Side-chain swaps in a nanobody against a bacterial DUF4160 protein

The target is a DUF4160 domain-containing protein from bacteria.

Target sequence: MPTVLRIRSFRFHFYSNEGIEPAHIHVDTPDGECKFWLNPVELARAGGLPPRVLREIQSLILENERFLLEKFHEYHGR

Starting nanobody, numbered sequentially along the chain: QLQLQESGPGLVKPSETLSLTCTVSGGSINTSGYLWSWIRQPPGKGLEWIGHIFYRVTPSANPSLENRVTISVDTSKNQFSLKLSSVTAADTAVYYCARYDLNGDDGSGMDYRGQGTLVTVSS

Backbone model:
Amino acid sequence: MPTVLRIRSFRFHFYSNEGIEPAHIHVDTPDGECKFWLNPVELARAGGLPPRVLREIQSLILENERFLLEKFHEYHGR
Amino acid sequence: QLQLQESGPGLVKPSETLSLTCTVSGGSINTSGYLWSWIRQPPGKGLEWIGHIFYRVTPSANPSLENRVTISVDTSKNQFSLKLSSVTAADTAVYYCARYDLNGDDGSGMDYRGQGTLVTVSS
């Protein structure tokens, strides 16, 4: 499962199964894993993470949205 | 103006289930962008996050409490609820419902909180 971006303790990655889902990103933290849809950015799975952490992650995704979208399409051939 | 109000029994016996409801007025719970949350403050301690629900996403809870927490929503009544099973004296606290804005720039993101309700776990 390739890491796309790492910022502090957050690891942004994809799973290598089919890319039939809408564009998205998974984010691992020491305390859990969340998922966000891309274009538009919206929480998809909260993963037991508190509001402060989810807000921080969403902000980072917004700052990197174009890059993450490009990597999603590159990995899944879309 | 959005208001949140907690309701439920203030006394719960050990090993039973604590059950609270948050009634939201002045706005709709059926709105994306917000974490509709339960938090608590044990006597003499800081606030502890219990769990939350995001519009049309499976509820999520603090891992330290996860197996005991159920959060549900009733959009027709504009309410969301907490059940905390198998309570002990350590669960005695003031319980609050709160709204966190995922998109806000300020502070913790908490923009509304109820007045709180004391729940005592006692024989």

Nothing here was measured in an experiment: the structures and the effects on binding are all computational predictions.

Round 1. The swap V57N changes a residue in the binder's CDR2 loop, where Val57 rests against target Ala44. Computed binding goes down, and the starting design remains the baseline. The variant has no reliable pose from which to read new contacts. Asparagine is close to valine in size but polar, so it is probably a poor partner for alanine's methyl group.

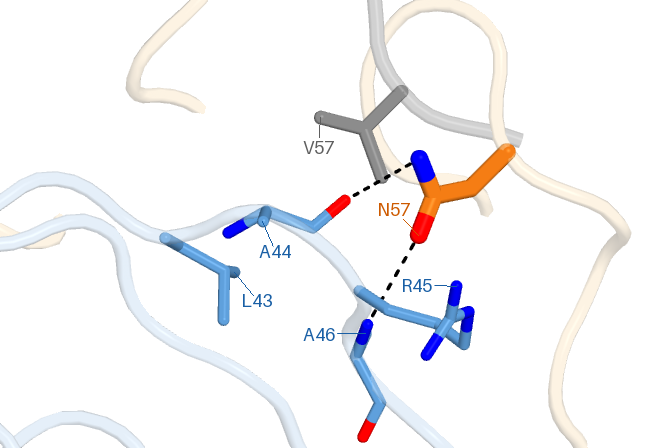
The V57N site, with the old side chain in gray, the new one in orange, and target Leu43, Ala44, Arg45 and Ala46 in blue. Only one of the repeated predictions is pictured each time, with dashes for its possible hydrogen bonds; the text follows the consensus of the predictions, so the two can differ.

Round 2. In CDR1, binder Leu35 lies against Pro51 and Leu54 of a target helix, and L35V shortens it by one carbon. The variant underperforms badly in silico and is set aside. Its position on the target is uncertain, but valine may simply fail to reach the nonpolar surface that leucine covers.

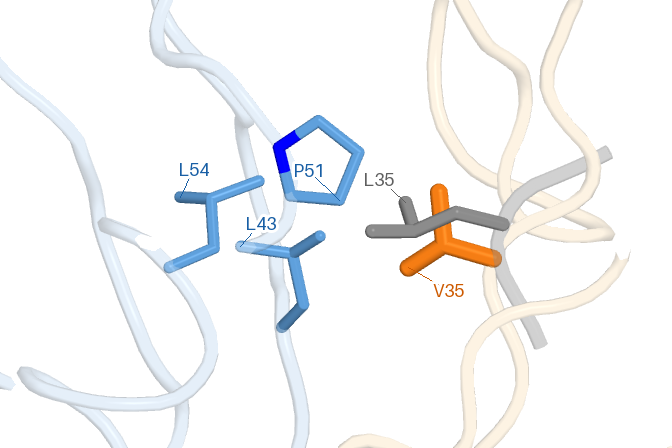
The L35V swap beside target Leu43, Pro51 and Leu54.

Round 3. Y100R puts arginine in place of the binder's CDR3 tyrosine that touches target Pro51. This is predicted to be very harmful, and the baseline stands. No dependable pose emerges. Aromatic rings pack well against proline, so losing the ring is a plausible cost, and a positive charge may be unwelcome near the target's arginines.

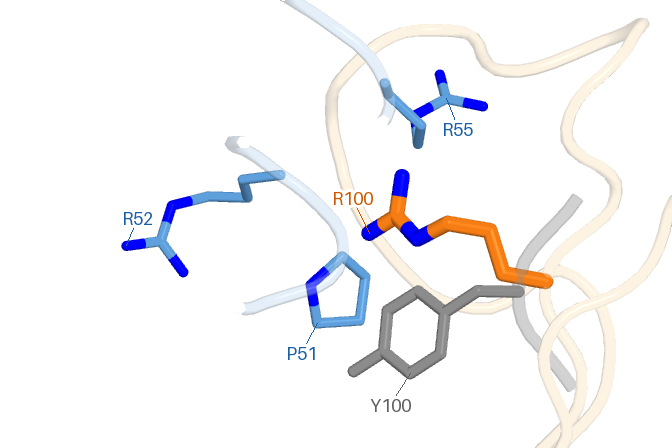
Y100R laid onto the baseline's pose, with target Pro51, Arg52 and Arg55.

Round 4. D101G removes the side chain of binder Asp101, a CDR3 residue joined to target Arg55 by a backbone hydrogen bond. Computed binding drops sharply, so aspartate stays. The variant cannot be placed with confidence. Glycine has the same backbone bonding groups, but its extra flexibility may loosen the loop that presents them.

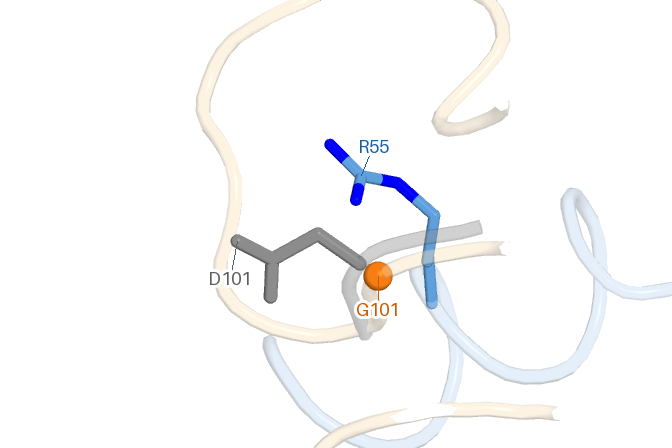
The D101G swap with target Arg55.

Round 5. Binder Ala61, in CDR2, only grazes target Gly48, and A61L gives it a larger hydrophobic side chain. The swap is computed to be strongly unfavorable and is dropped. There is no trustworthy pose, and so slight an original contact does not explain the result. Leucine might crowd neighboring parts of the binder.

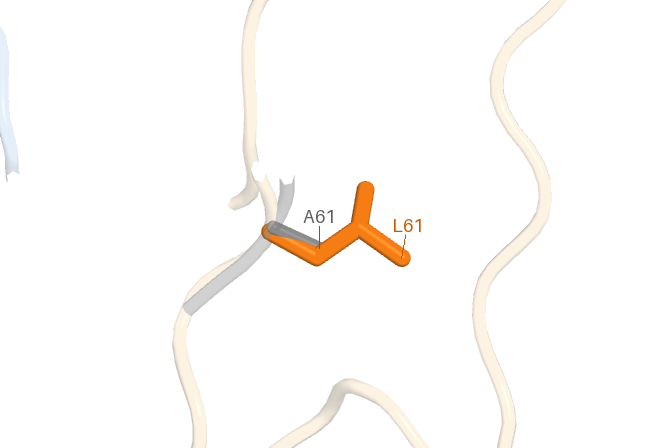
The A61L site, with no target residue near enough to be drawn.

Round 6. Y100L returns to the binder tyrosine lying on target Pro51, this time substituting leucine. The variant underperforms the baseline by a wide margin in silico, and Tyr100 is retained. Again the pose is unresolved. Since both a charged and a nonpolar replacement fare poorly, the position seems to need something particular to tyrosine, perhaps its broad, flat ring.

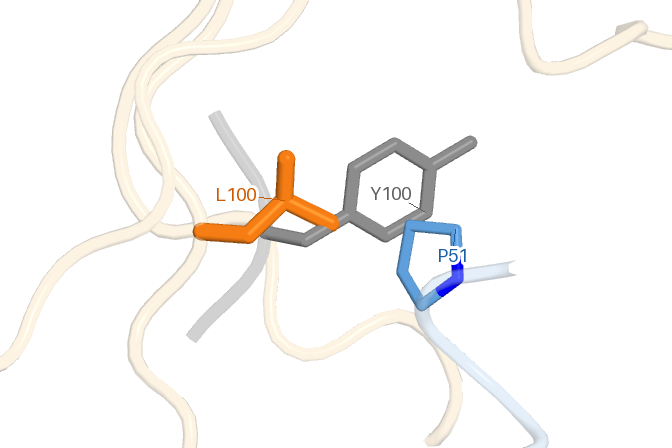
The Y100L swap next to target Pro51.

Round 7. L102I replaces a CDR3 leucine with its isomer. Binder Leu102 nestles among target Leu43, Leu54, Arg55 and Gln58, and shares a backbone hydrogen bond with Gln58. Computed binding falls steeply, leaving the baseline unchanged. No convincing arrangement of the complex is found. Isoleucine branches closer to the backbone, which may spoil the fit or distort the loop even though its volume is the same.

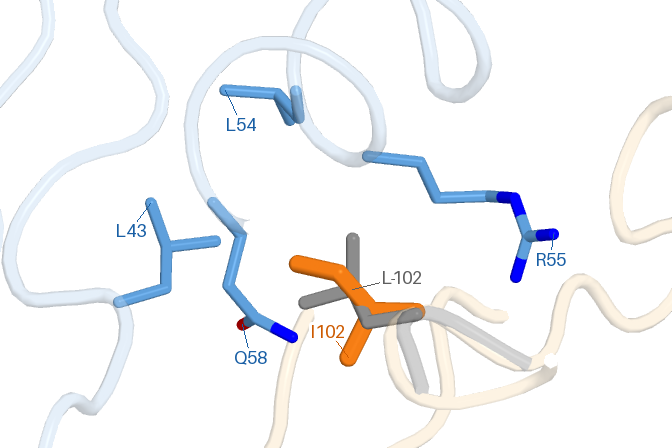
L102I among target Leu43, Leu54, Arg55 and Gln58.

Round 8. D106I trades an acidic CDR3 side chain for a hydrophobic one at binder Asp106, which has a backbone hydrogen bond with target Arg55. The swap is predicted to be harmless but brings no gain, so it is not carried forward. Ile106 keeps the same bond, suggesting that the main chain matters more here than the side chain.

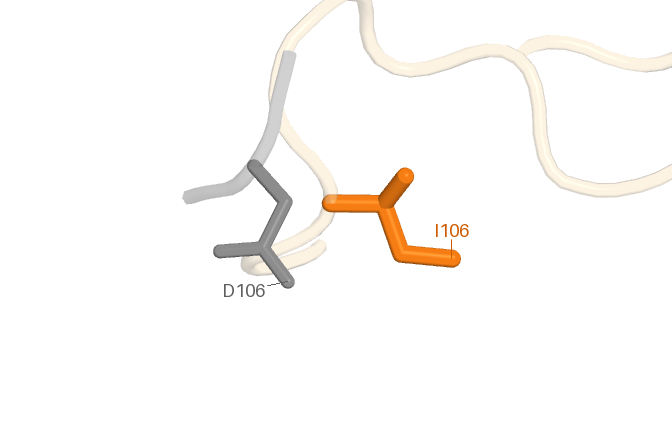
The D106I site, where no target residue lies close enough to appear.

Round 9. In CDR2, binder Phe54 leans on target Leu43, and F54Y adds a hydroxyl to its ring. The variant outperforms the starting design in silico and becomes the baseline. Tyr54 still touches Leu43, and now also packs against and hydrogen-bonds to target Glu42. Tyrosine probably suits this strand because it offers a ring to the leucine and a hydrogen-bond donor to the adjacent carboxylate.

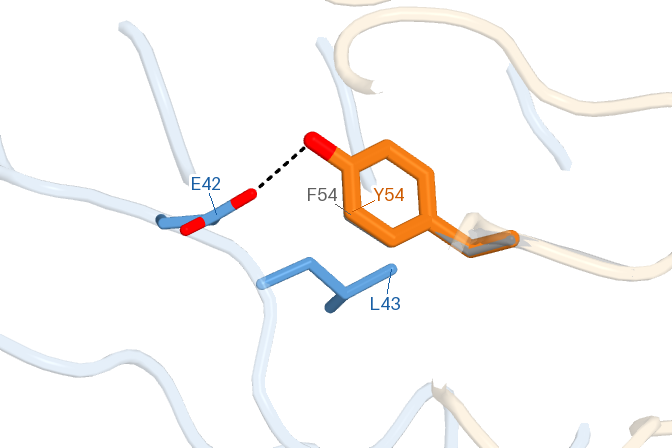
The F54Y swap alongside target Glu42 and Leu43.

Round 10. L35F places an aromatic ring where binder Leu35 meets target Pro51 and Leu54. It is computed to be highly unfavorable, and leucine stays. The modelled placement is too doubtful to give new contacts. With smaller valine and larger phenylalanine both costly, the likely reading is a space closely matched to leucine.

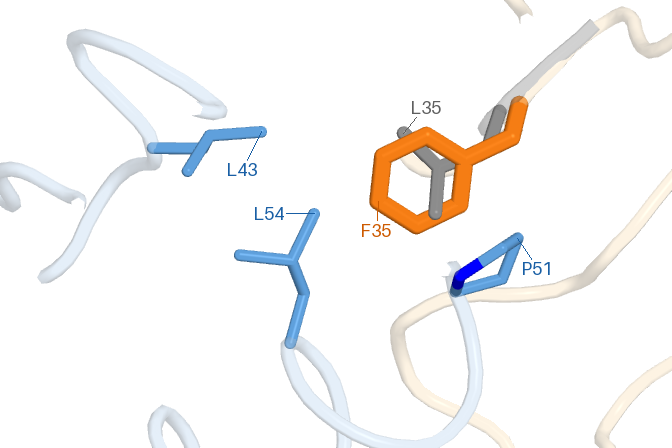
L35F shown with target Leu43, Pro51 and Leu54.

Round 11. G104Q adds a side chain to binder Gly104 in CDR3, which has a backbone hydrogen bond with target Arg55. Computed binding goes far down, and the swap is discarded. Gln104 preserves that bond, but one between binder His52 and the backbone of target Leu49 disappears. Glycine may permit a loop shape whose disturbance shifts how the rest of the binder sits.

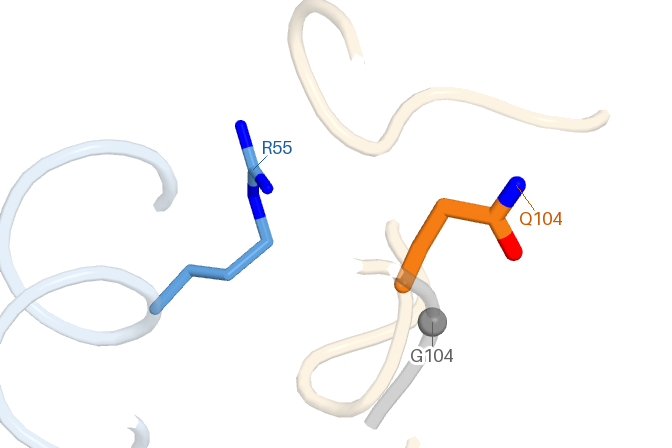
The G104Q swap near target Arg55.

Round 12. V57F exchanges the binder valine that contacts target Ala44 for phenylalanine. The change is predicted to be severely harmful, so the baseline holds. The variant settles into no reliable pose. A ring is presumably too bulky or rigid for this spot, nonpolar though it is.

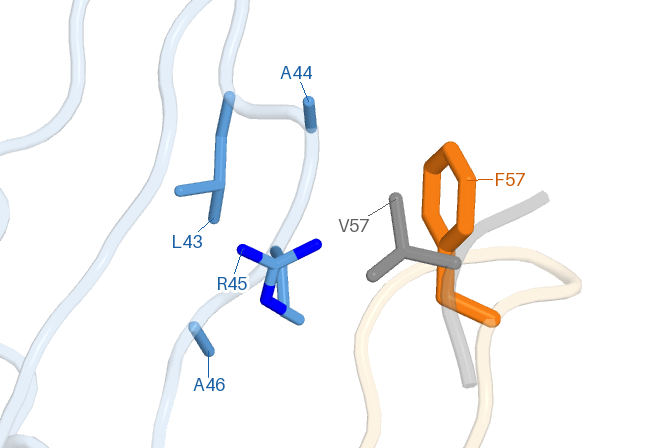
V57F beside target Leu43, Ala44, Arg45 and Ala46.

Round 13. Binder Gly109, in CDR3, makes only glancing contact with target Arg55, and G109A adds a methyl group. In silico the variant underperforms heavily, and glycine is kept. Its pose is uncertain, and the contacts offer no explanation. The loop may need backbone angles that favor glycine, or may lack room for a methyl.

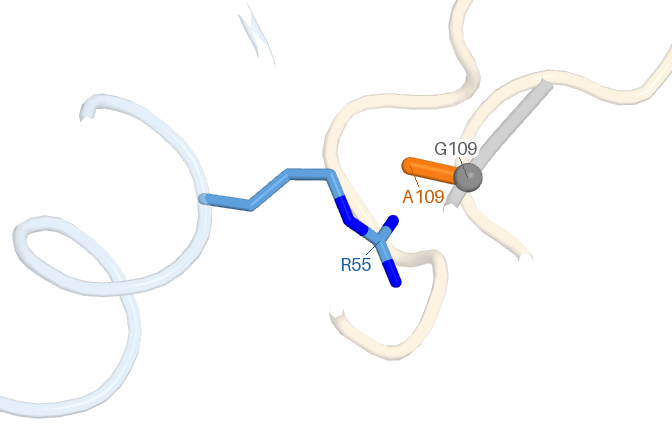
G109A superimposed on the baseline's pose, with target Arg55.

Round 14. L102D introduces a carboxylate where binder Leu102 sits among target Leu43, Leu54, Arg55 and Gln58. This is computed to be very unfavorable and is not adopted. No credible pose results. Although Arg55 offers an opposite charge, aspartate would give up hydrophobic packing and have to shed water beside the target's leucines, which probably outweighs any attraction.

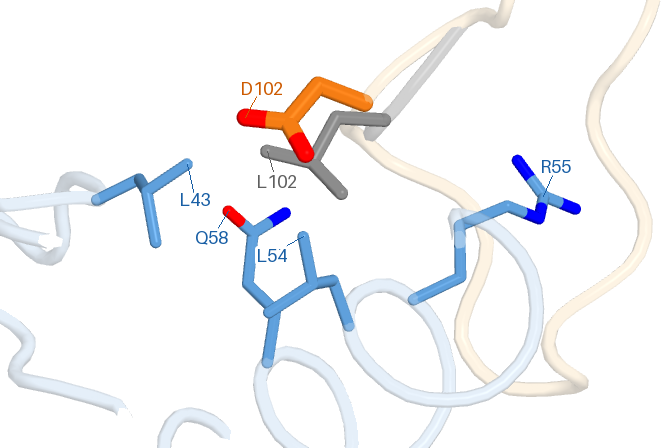
L102D overlaid on the baseline's pose, with target Leu43, Leu54, Arg55 and Gln58.

Round 15. S108D introduces a carboxylate at binder Ser108, a CDR3 residue that only brushes target Arg55 in the current baseline. Computed binding goes up, and the new baseline carries both F54Y and S108D. Asp108 makes a backbone hydrogen bond with Arg55. Serine makes such a bond in the starting design, so it does not require aspartate; the gain may instead reflect negative charge near target Arg52 and Arg55, or a steadier loop.

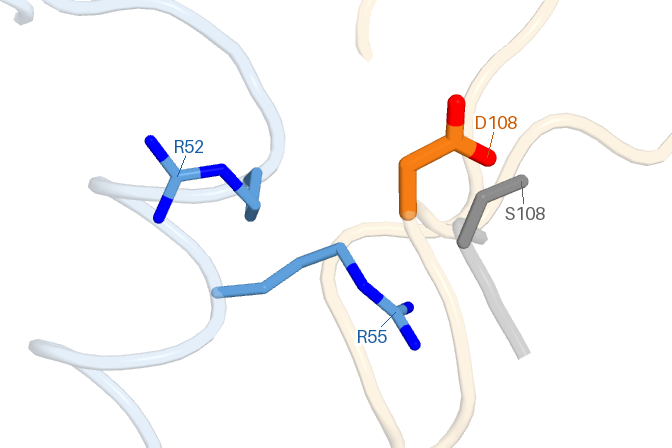
The S108D swap with target Arg52 and Arg55.

Round 16. V57L lengthens the binder side chain that rests on target Ala44. Computed binding is essentially unchanged, and the baseline keeps valine. Leu57 reaches target Leu43 as well as Ala44, a reminder that an added contact need not bring a benefit. Taken with the asparagine and phenylalanine results, this points to a preference for a medium-sized aliphatic group.

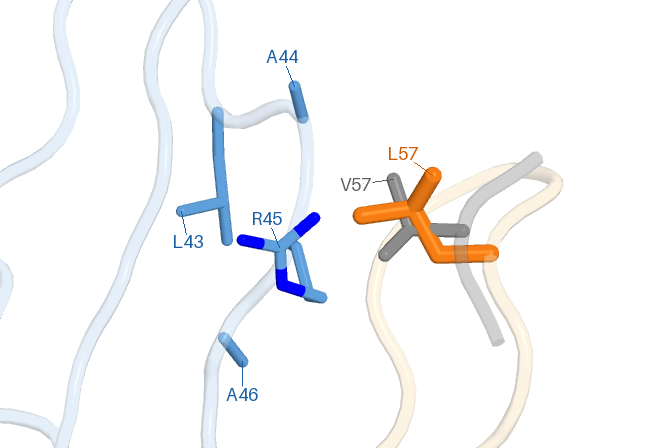
V57L against the target stretch from Leu43 to Ala46.

Round 17. N103H alters binder Asn103 in CDR3, which hydrogen-bonds to target Gln58 and has a backbone hydrogen bond with target Arg55. The swap is predicted to be neutral and is not taken up. His103 retains the Arg55 bond and loses the one to Gln58. That bond may be worth little, as is common when water can stand in for a polar partner.

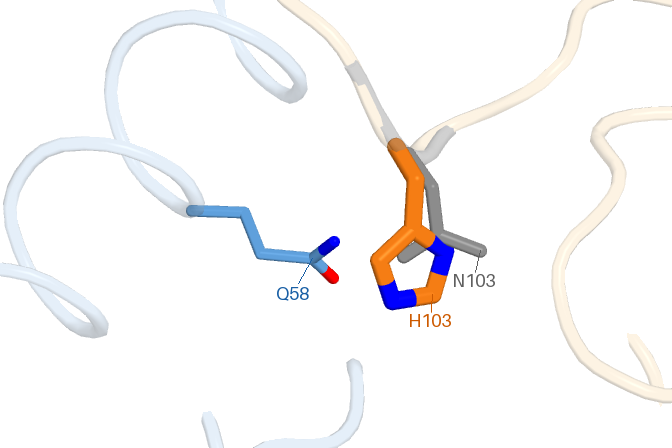
The N103H swap next to target Gln58.

Round 18. G104Y puts tyrosine at binder Gly104, which has only marginal contact with target Arg55 in this baseline. The variant underperforms in silico, so glycine remains. Tyr104 finds no lasting contact with the target. Binder Leu102 also stops packing against target Gln58, and binder Asn103 and Asp106 lose their backbone hydrogen bonds with Arg55. As with glutamine, a side chain here appears to disturb contacts made by other residues.

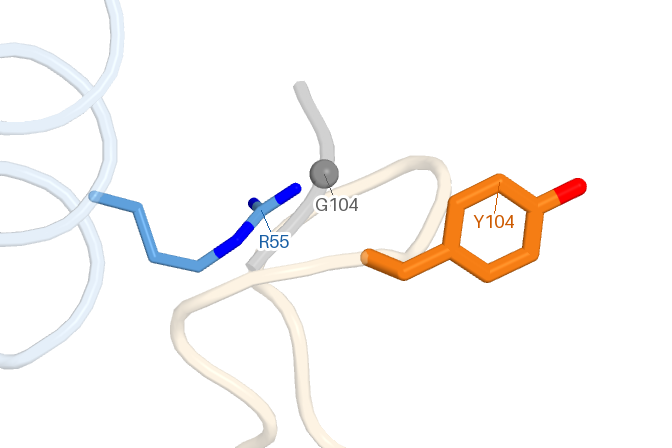
G104Y shown with target Arg55.

Round 19. Y54F removes the hydroxyl from binder Tyr54, which touches target Glu42 and Leu43 and hydrogen-bonds to Glu42. This is predicted to be very harmful, and tyrosine stays. Phe54 packs against both residues without the bond. Binder Ser32 gains a hydrogen bond to Glu42, while binder Asn103 loses its backbone bond with target Arg55. The serine apparently cannot make up for these losses, which supports a role for the tyrosine hydroxyl.

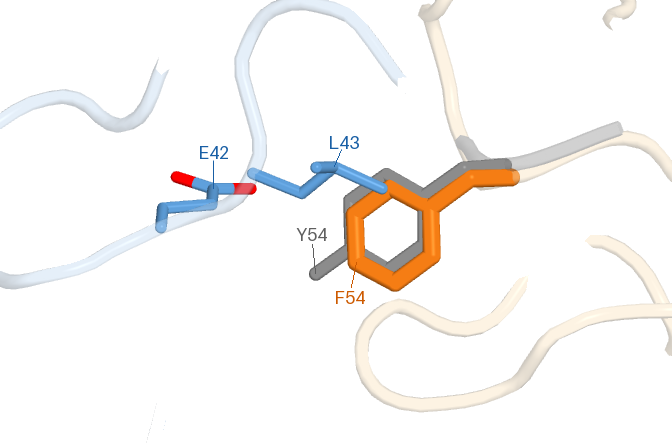
The Y54F swap beside target Glu42 and Leu43.

The best design of the series is the baseline from round 15, carrying F54Y and S108D. It far outperforms the starting design in silico, and its interface is predicted with moderate confidence.

Final sequence: QLQLQESGPGLVKPSETLSLTCTVSGGSINTSGYLWSWIRQPPGKGLEWIGHIYYRVTPSANPSLENRVTISVDTSKNQFSLKLSSVTAADTAVYYCARYDLNGDDGDGMDYRGQGTLVTVSS

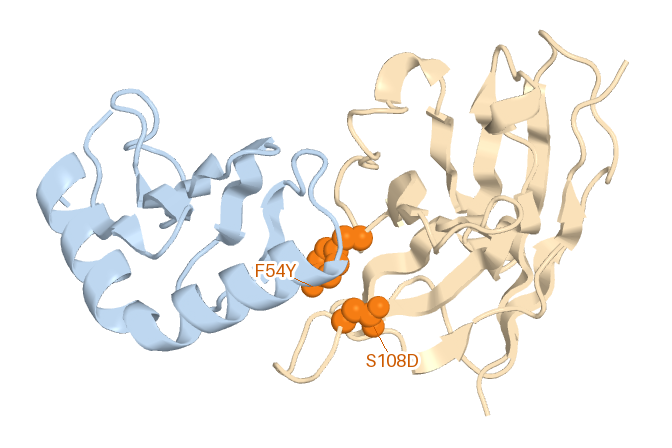
The whole final complex, with the target in pale blue, the binder in pale orange and the side chains that differ from the start as orange spheres.

For this target, the predictions favor a closely fitted nonpolar center. Binder Leu35 covers target Pro51 and Leu54, binder Tyr100 lies on Pro51, and binder Leu102 fits between the strand at Leu43 and the helix. Every replacement tried at these positions is computed to be very costly, so leucine's shape at 35 and 102 and tyrosine at 100 are the preferred choices. Binder Trp49, His52 and Ser60 meet the target stretch from Gly48 to Pro51, though no swap tests their importance.

Along the target strand, the predictions favor tyrosine at binder position 54, able both to pack and to donate a hydrogen bond to Glu42, and valine or leucine at 57, opposite Ala44. On the helix, target Arg55 is held through backbone hydrogen bonds with binder residues 101, 103, 106 and 108. Aspartate is preferred at 101 and 108, whereas 103 tolerates histidine and 106 tolerates isoleucine.

The computed results argue against placing charge in the binder's nonpolar center, putting a polar or aromatic side chain at 57, enlarging Ala61 to leucine, or adding side chains to Gly104 and Gly109. Those last three residues hardly touch the target, yet their small size probably lets the binder hold its contacting residues in place.